Designing a minibinder for an EthD family reductase

The target, an EthD family reductase from Actinomycetes (possibly one domain of it): MYNLIIVSSKPSDWTHEEFIQWWRGPHAEATMKIPGLRSWRQIEIDRAFDERSEDWDGVSLLSFDSSEAADRAFASEQWKDAVAQVGEMRGRRLAFLGEEVVRVPDAAAQGLAL

The starting binder, 75 residues long: MFFFFFFGLRILSVRRISRGRRLYRVRLEDRSGRRYAVFYDVDTDRIYFFFRSSRSLSPALERAIARLLRRYFSQ

This is the structural model for those sequences.
């Protein structure tokens, strides 16, 4: 799987609760139409792991079959529309692209008939 | 800042948060001083209440919020 990883913080004039309310609600609805998207997970950050870590609010994990599939998705009108709707959220953001190696697969990812 | 209560609520602030939609963050206060934040899509008449951090609101409070938002955005 080829992944887009986005780490987000709320704008300073928002509460964490308000940001998560937007992020899981209207934001999520705007972004779910991206073509080639194999999975999308949102992780609300509860707290930093330790004192060396910065505080953040949420992580989005978008998975594609390949880097080529991801590039087609990013060129799509659906992607442009989703990005345009996020522009009012001016918090910090980190975004990374990379290929995953699965070490311990989950049952759903194995396609198990359970 | 809005001074007047309607339906037991007053609007504290309204902010458009999307360029592609008429989507607004609305901060509200009731007569006891309890505060709420909701998102309202004007074009679809849809209000987002359902996050655990917004808690499950009583049906009466949800109706009051909806009446207030429709009144405010119809003017």
């Amino acid at each position: 799987m080829y992944n887009l990883i986005i780490v987000s913080s709320k704008p300073s004039d928002w509460t964490h609760e308000e940001f998560i309310q937007w992020w899981r609600g209207p934001h999520a609805e705007a972004t779910m139409k991206i073509p080639g998207l194999r999975s999308w997970r949102q992780i609300e950050i509860d707290r930093a792991f330790d004192e060396r870590s910065e505080d953040w609010d949420g992580v989005s994990l978008l998975s594609f079959d390949s880097s080529e599939a991801a590039d087609r998705a990013f060129a799509s009108e659906q992607w442009k529309d989703a990005v345009a709707q996020v522009g009012e959220m001016r918090g910090r953001r980190l975004a990374f692209l990379g290929e995953e190696v699965v070490r311990v697969p989950d049952a759903a990812a194995q396609g198990l008939a359970l | 800042m809005f001074f007047f209560f309607f339906f037991g609520l007053r609007i504290l602030s309204v902010r458009r948060i999307s360029r592609g939609r008429r989507l607004y963050r609305v901060r509200l206060e009731d007569r006891s001083g309890r505060r709420y934040a909701v998102f309202y899509d004007v074009d679809t008449d849809r209000i987002y209440f359902f996050f655990r951090s917004s808690r499950s609101l009583s049906p009466a409070l949800e109706r009051a919020i909806a009446r207030l938002l429709r009144r405010y955005f119809s003017q």

The target site includes a helical stretch from H16 to A30, the loop residues D13 and W14 before it, the strand residue E44, and a segment running from helical E77, K80 and D81 into the loop from A84 to M89. All structures and outcomes here are computed predictions, and none has been verified by measurement. Each variant is compared with the baseline, the best design so far. At first this is the starting binder, which the model cannot place on the target with confidence.

1. Q: Should A37L+R46S+F51R be kept to improve affinity? A: No; it is predicted to undermine binding. The replacements enlarge a side chain on the binder's third strand, remove a positive charge from the fourth and trade a loop aromatic for arginine. Neither design has a reliable pose, so contacts cannot explain the decline.

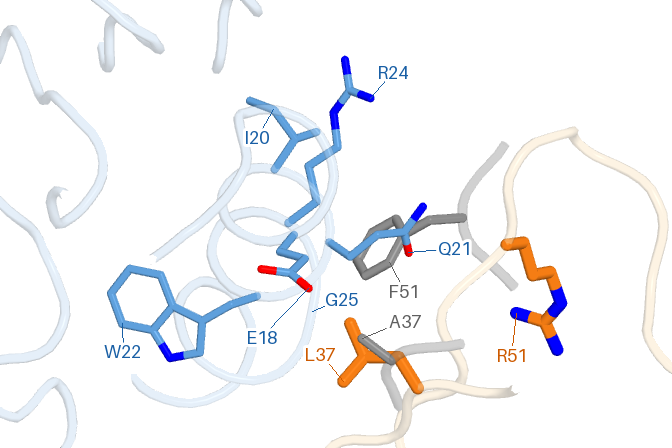
A37L and F51R near target E18, Q21, W22 and R24, with old side chains gray, new ones orange and target residues blue. Here and below, any dashes link polar atoms that lie close in one sampled model; some don't hold up in repeat predictions, and the text doesn't count them.

2. Q: Is G20R+Y48W worth synthesizing for tighter binding? A: Yes; predicted binding improves greatly, and a credible pose emerges. In a binder loop, R20 forms salt bridges with target E77 and D81 and rests against K80, D81 and A84. On the fourth strand, binder W48 lies over target G25, P26 and E29 and hydrogen-bonds to E29. Arginine plausibly supplies reach and charge that glycine lacks, while the broad indole suits the flat patch at a glycine and proline. Their shares of the gain are unknown, and both enter the baseline.

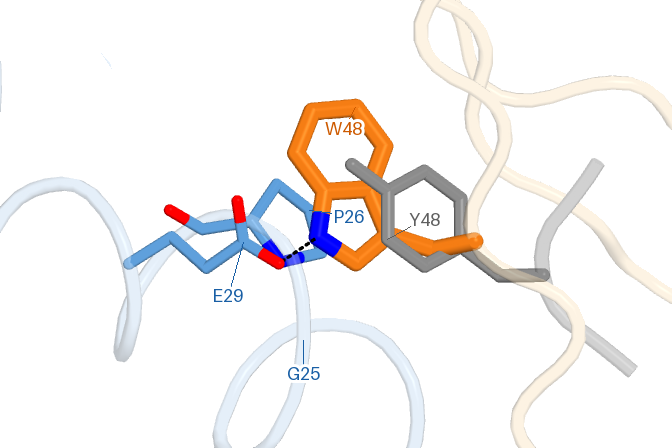
Y48W beside target G25, P26 and E29.

3. Q: Is binding gained or reduced with L61D+L68T? A: Reduced, according to the model. Both positions lie in the binder's second helix and make no lasting target contact before or after. The interface offers no explanation, though swapping leucines for polar residues that are less suited to helices may weaken the binder's fold.

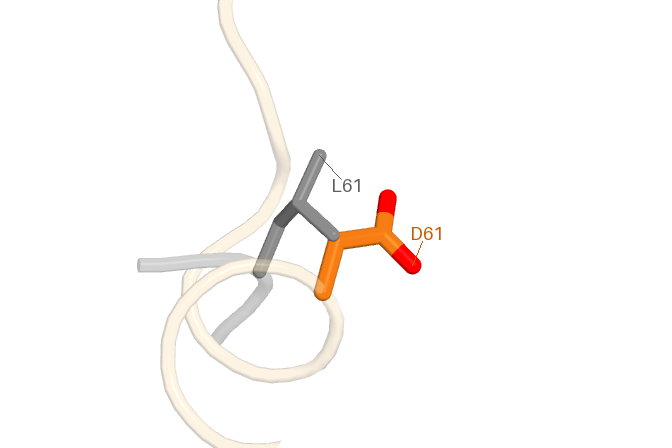
L61D, with no target residue close enough to be drawn.

4. Q: Is R20K+F39Y+R52K likely to gain or lose affinity? A: It is predicted to lose a great deal, and the pose becomes uncertain. In the baseline, binder R20 pairs with target E77 and D81, and the binder's loop residue R52 pairs with target E44. Binder F39, on the third strand, nestles against target W14, Q21, W22 and P26. Lysine keeps the charge but has fewer hydrogen-bonding groups than arginine, and tyrosine adds a hydroxyl; any of these changes could matter.

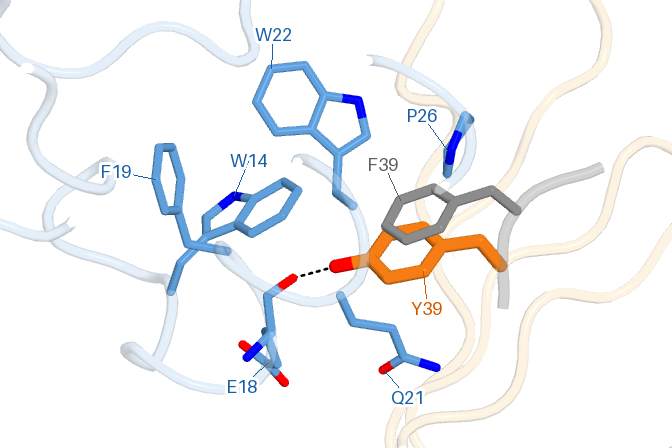
F39Y among target W14, E18, Q21, W22 and P26.

5. Q: What is the effect of L23Y+F50D on binding, in brief? A: Strongly negative, as modelled, with no dependable pose left. Binder L23, on the second strand, sits against target P26 and Q85 in the baseline, and the binder's loop residue F50 against target Q21. Tyrosine may crowd the leucine's space, but its effect cannot be separated from that of the aspartate.

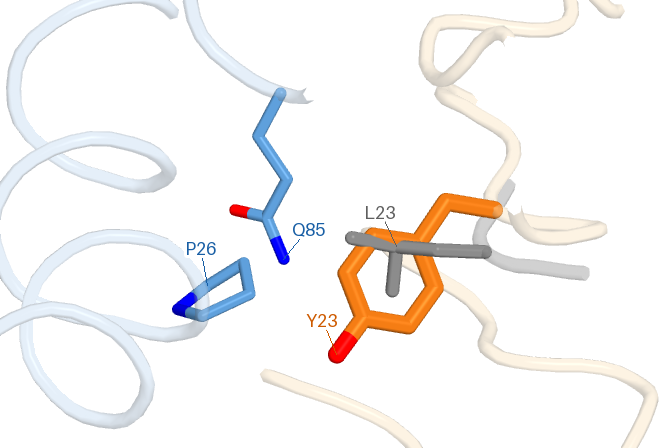
L23Y next to target P26 and Q85.

6. Q: Would you expect I17V+F39V to keep, gain or lose binding? A: It is expected to lose binding heavily, and it can no longer be placed reliably. The binder's loop residue I17 and its F39 both lean on target W14 and W22 in the baseline. Valine is greasy too, but smaller than either, so the pair probably leaves these tryptophans poorly covered.

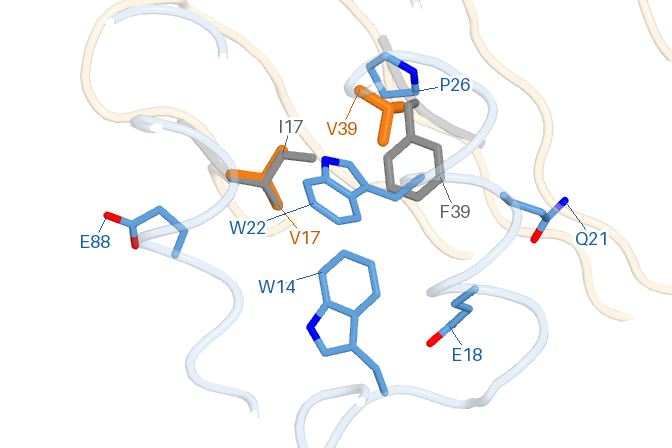
I17V and F39V near target W14, Q21, W22 and P26, with the variant laid onto the baseline's pose.

7. Q: Should R20K+R27G be adopted? A: No; it is predicted to undermine binding severely, leaving the pose in doubt. Besides altering the binder arginine that meets target E77 and D81, it removes binder R27, a second-strand residue that hydrogen-bonds to the backbone of target D13 and forms a salt bridge with E18. Glycine can replace neither interaction and may loosen the strand. R20K has now been in two large losses, though never alone.

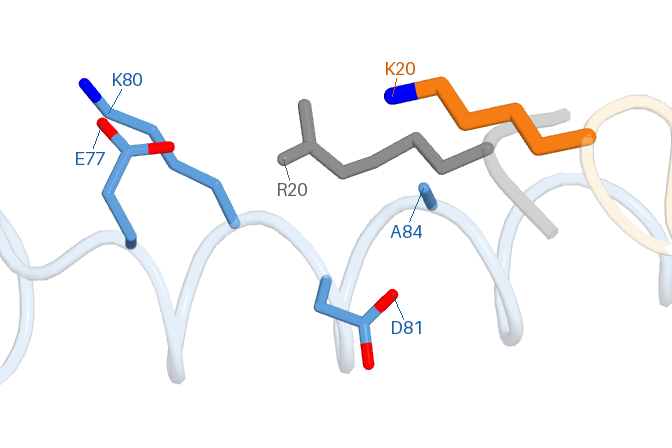
R20K facing target E77, K80, D81 and A84.

8. Q: Is R27E+F50Y worth making if tighter binding is the goal? A: No; it is predicted to bind far worse, without a settled pose. Glutamate at binder position 27 puts a negative charge where arginine engages target D13 and E18, so repulsion is a reasonable suspect. F50Y, which adds a hydroxyl to the ring touching target Q21, may also contribute.

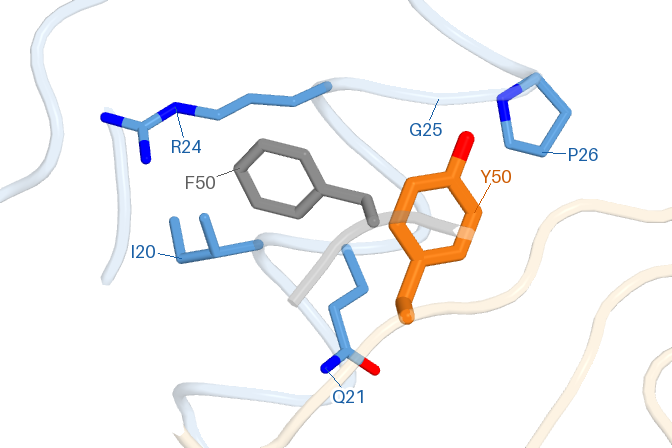
F50Y near target I20, Q21, R24 and G25.

9. Q: Does S18T+R19E+F39R raise or lower binding? A: It lowers predicted binding sharply, and no trustworthy pose remains. In the baseline's loop, S18 only grazes target A84, Q85 and E88, while R19 forms a salt bridge with E88. The variant reverses that arginine's charge and puts a charged side chain in place of binder F39, beside the target's tryptophans. Both look more disruptive than the threonine, though none is tested separately.

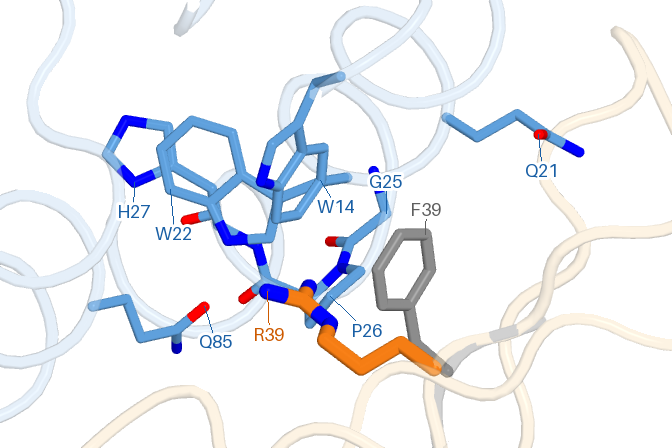
F39R near target W14, Q21, W22 and P26, with the variant laid onto the baseline's pose.

10. Q: Is R27N+R46H likely to gain or lose affinity? A: A large loss is predicted, along with an unreliable pose. Binder R27 pairs with target E18 in the baseline, and binder R46, on the fourth strand, with target E29. Asparagine and mostly neutral histidine are shorter and unlikely to sustain these salt bridges. All three replacements of R27 drop its positive charge and accompany large losses, which suggests that the charge matters.

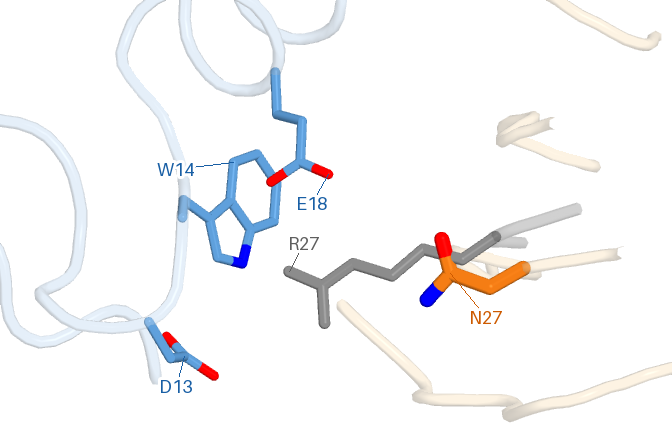
R27N beside target D13, W14 and E18.

11. Q: In brief, what does Y36F+R46K+F50S do to binding? A: The predicted effect is strongly positive. Binder K46 keeps the salt bridge to target E29 and also nestles against it. Binder S50 only brushes target Q21, where phenylalanine made fuller contact, and binder R55 now reaches target E17. Position 36, on the binder's third strand, makes no stable target contact with either ring. A smaller residue at 50 may let its loop settle differently, but no single replacement can be credited. All three join the baseline.

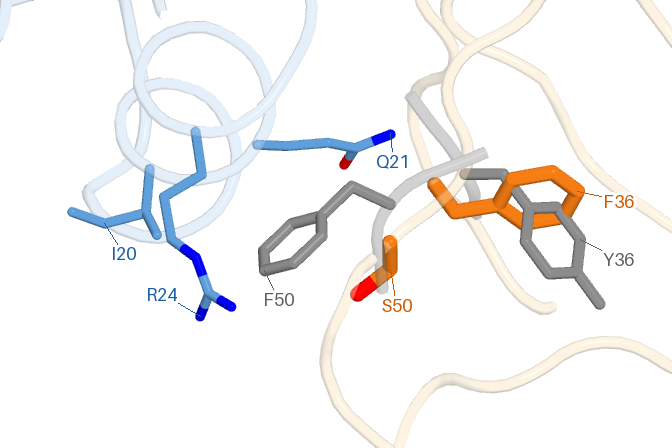
F50S and Y36F, with target I20, Q21 and R24.

12. Q: Could you tell me whether R20E+F39Y should keep, gain or lose binding? A: It is expected to lose much of it, and the pose becomes doubtful. Glutamate at binder position 20 would face target E77 and D81, presumably turning attraction into repulsion. F39Y again alters the ring that lies against target W14 and W22, and its share is unknown here.

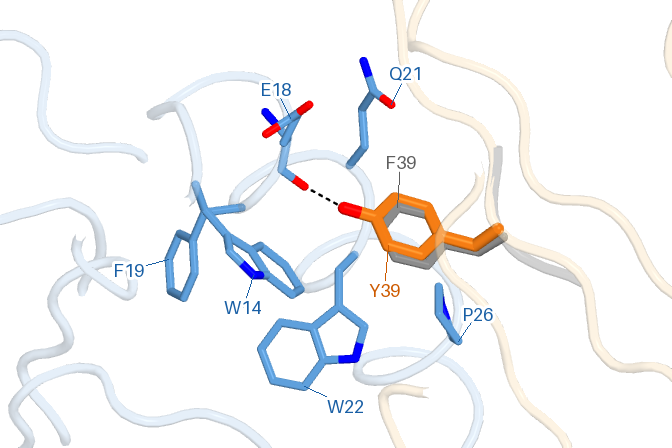
F39Y surrounded by target W14, E18, Q21, W22 and P26.

13. Q: Should I17D+W48F be carried forward? A: No; it is predicted to damage binding badly, with no convincing pose. Binder I17 fits against target W14, W22 and M89 in the baseline, a nonpolar setting ill suited to aspartate. Binder W48 covers target G25, P26 and E29 and has a backbone hydrogen bond to Q21. Phenylalanine could keep that bond but offers less surface, so both replacements may cost packing.

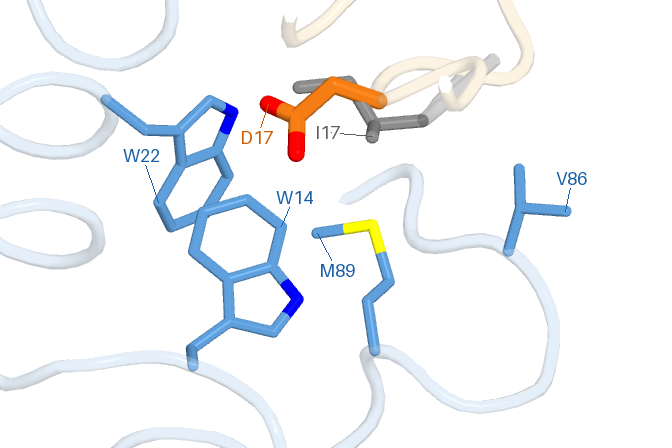
I17D near target W14, W22, V86 and M89, with the variant laid onto the baseline's pose.

14. Q: Is R16Q+F51L worth synthesizing for tighter binding? A: No; it is predicted to bind far worse. Position 16, on the binder's first strand, skims target V86 with either residue. In the binder's loop, L51 keeps phenylalanine's contacts with target Q21 and R24 but loses G25. Meanwhile binder R19 gains contact with target A84, and binder S50 and R52 with target E17. The missing ring may matter, but the contacts do not explain so large a drop.

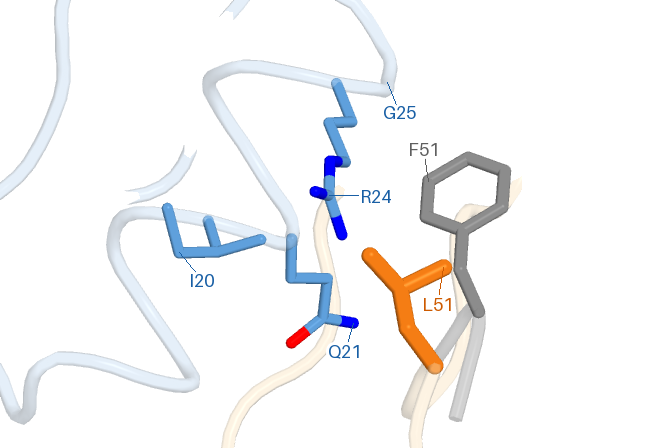
F51L beside target I20, Q21, R24 and G25.

15. Q: Is binding gained or reduced with S50D+F51E+R67A? A: Reduced, in the prediction. Binder D50 touches target Q21 more than serine does, but E51 gives up the ring's contacts with target Q21, R24 and G25. Position 67, in the binder's second helix, has no persistent target contact either way. Lost packing at 51 is a plausible cause, consistent with the leucine variant.

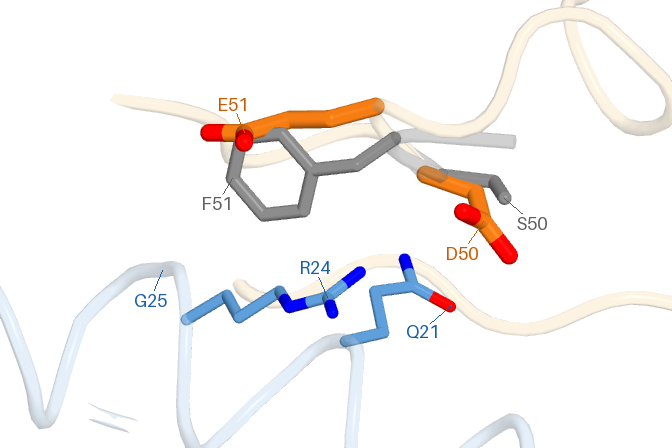
F51E and S50D near target Q21, R24 and G25.

16. Q: Is R21S+F49Y+S50D likely to gain or lose affinity? A: It is predicted to lose affinity. All three are binder loop positions. Serine gives up R21's faint contact with target P26 and A30, while positions 49 and 50 only graze target Q21 before and after. Binder R55 also loses touch with target E17. These small changes single out no cause, although every variant with aspartate at 50 has fared worse.

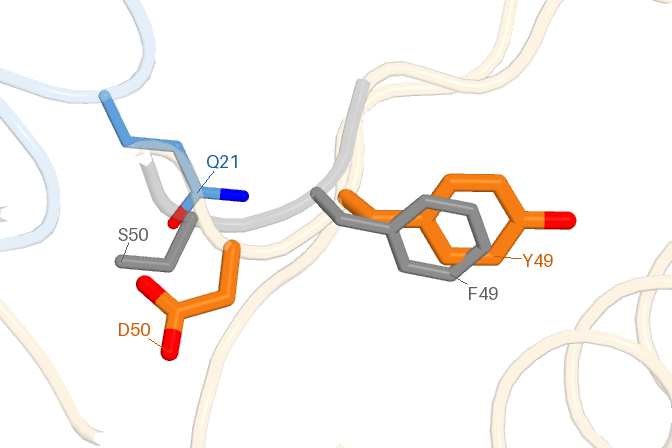
S50D and F49Y beside target Q21.

17. Q: What is the effect of R15M+F39Y? A: Negative, as computed. On the binder's first strand, methionine gives up R15's salt bridge to target D13 and merely brushes W14. Binder Y39 keeps all of phenylalanine's packing and adds a hydrogen bond to the backbone of target E18. Binder R19 gains a salt bridge to target E88, and binder R52 no longer sits close to the like charge of target R24. The lost D13 pairing may outweigh these gains. Tyrosine evidently can fit at 39, so its companions may explain the earlier lost poses.

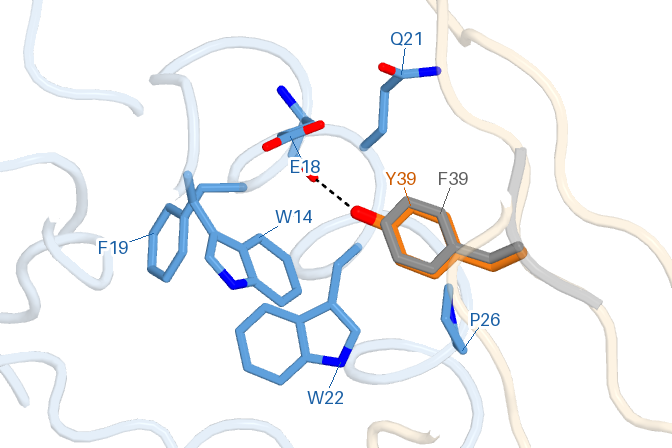
F39Y with target W14, E18, Q21, W22 and P26.

The best design is variant 11, which carries G20R+Y36F+R46K+Y48W+F50S. It has a confident modelled interface and is predicted to bind far better than the start.

Its sequence: MFFFFFFGLRILSVRRISRRRRLYRVRLEDRSGRRFAVFYDVDTDKIWFSFRSSRSLSPALERAIARLLRRYFSQ

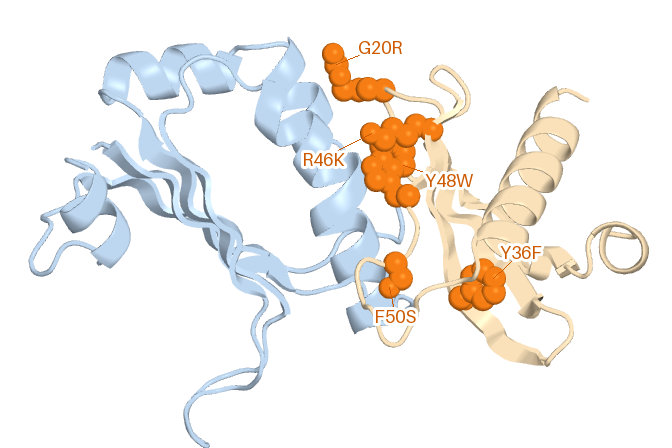
The whole final complex, with the target pale blue, the binder pale orange and the side chains that differ from the start as orange spheres.

For this target, the predictions favor a nonpolar center ringed by positive charges. At the center, binder I17 and F39 cover target W14 and W22, with F39 also reaching Q21 and P26. Binder L23 meets target P26, and binder W48 and F51 spread along the target helix between Q21 and E29. These positions appear to want full-sized hydrophobic side chains, with aromatic rings at 39, 48 and 51.

Around them, long basic side chains meet the target's acids. Binder R20 pairs with target E77 and D81, R15 with D13, R25 and R27 with E18, K46 with E29, and R52 with E17 and E44. The predictions favor arginine at 20 and 27, while lysine serves well at 46 and a small serine is accommodated at 50.

They disfavor shrinking or charging the central residues, neutralizing or reversing the surrounding charges, placing aspartate at 50 and making the second helix's leucines polar. Because every variant combines replacements, each preference for a single position remains an inference.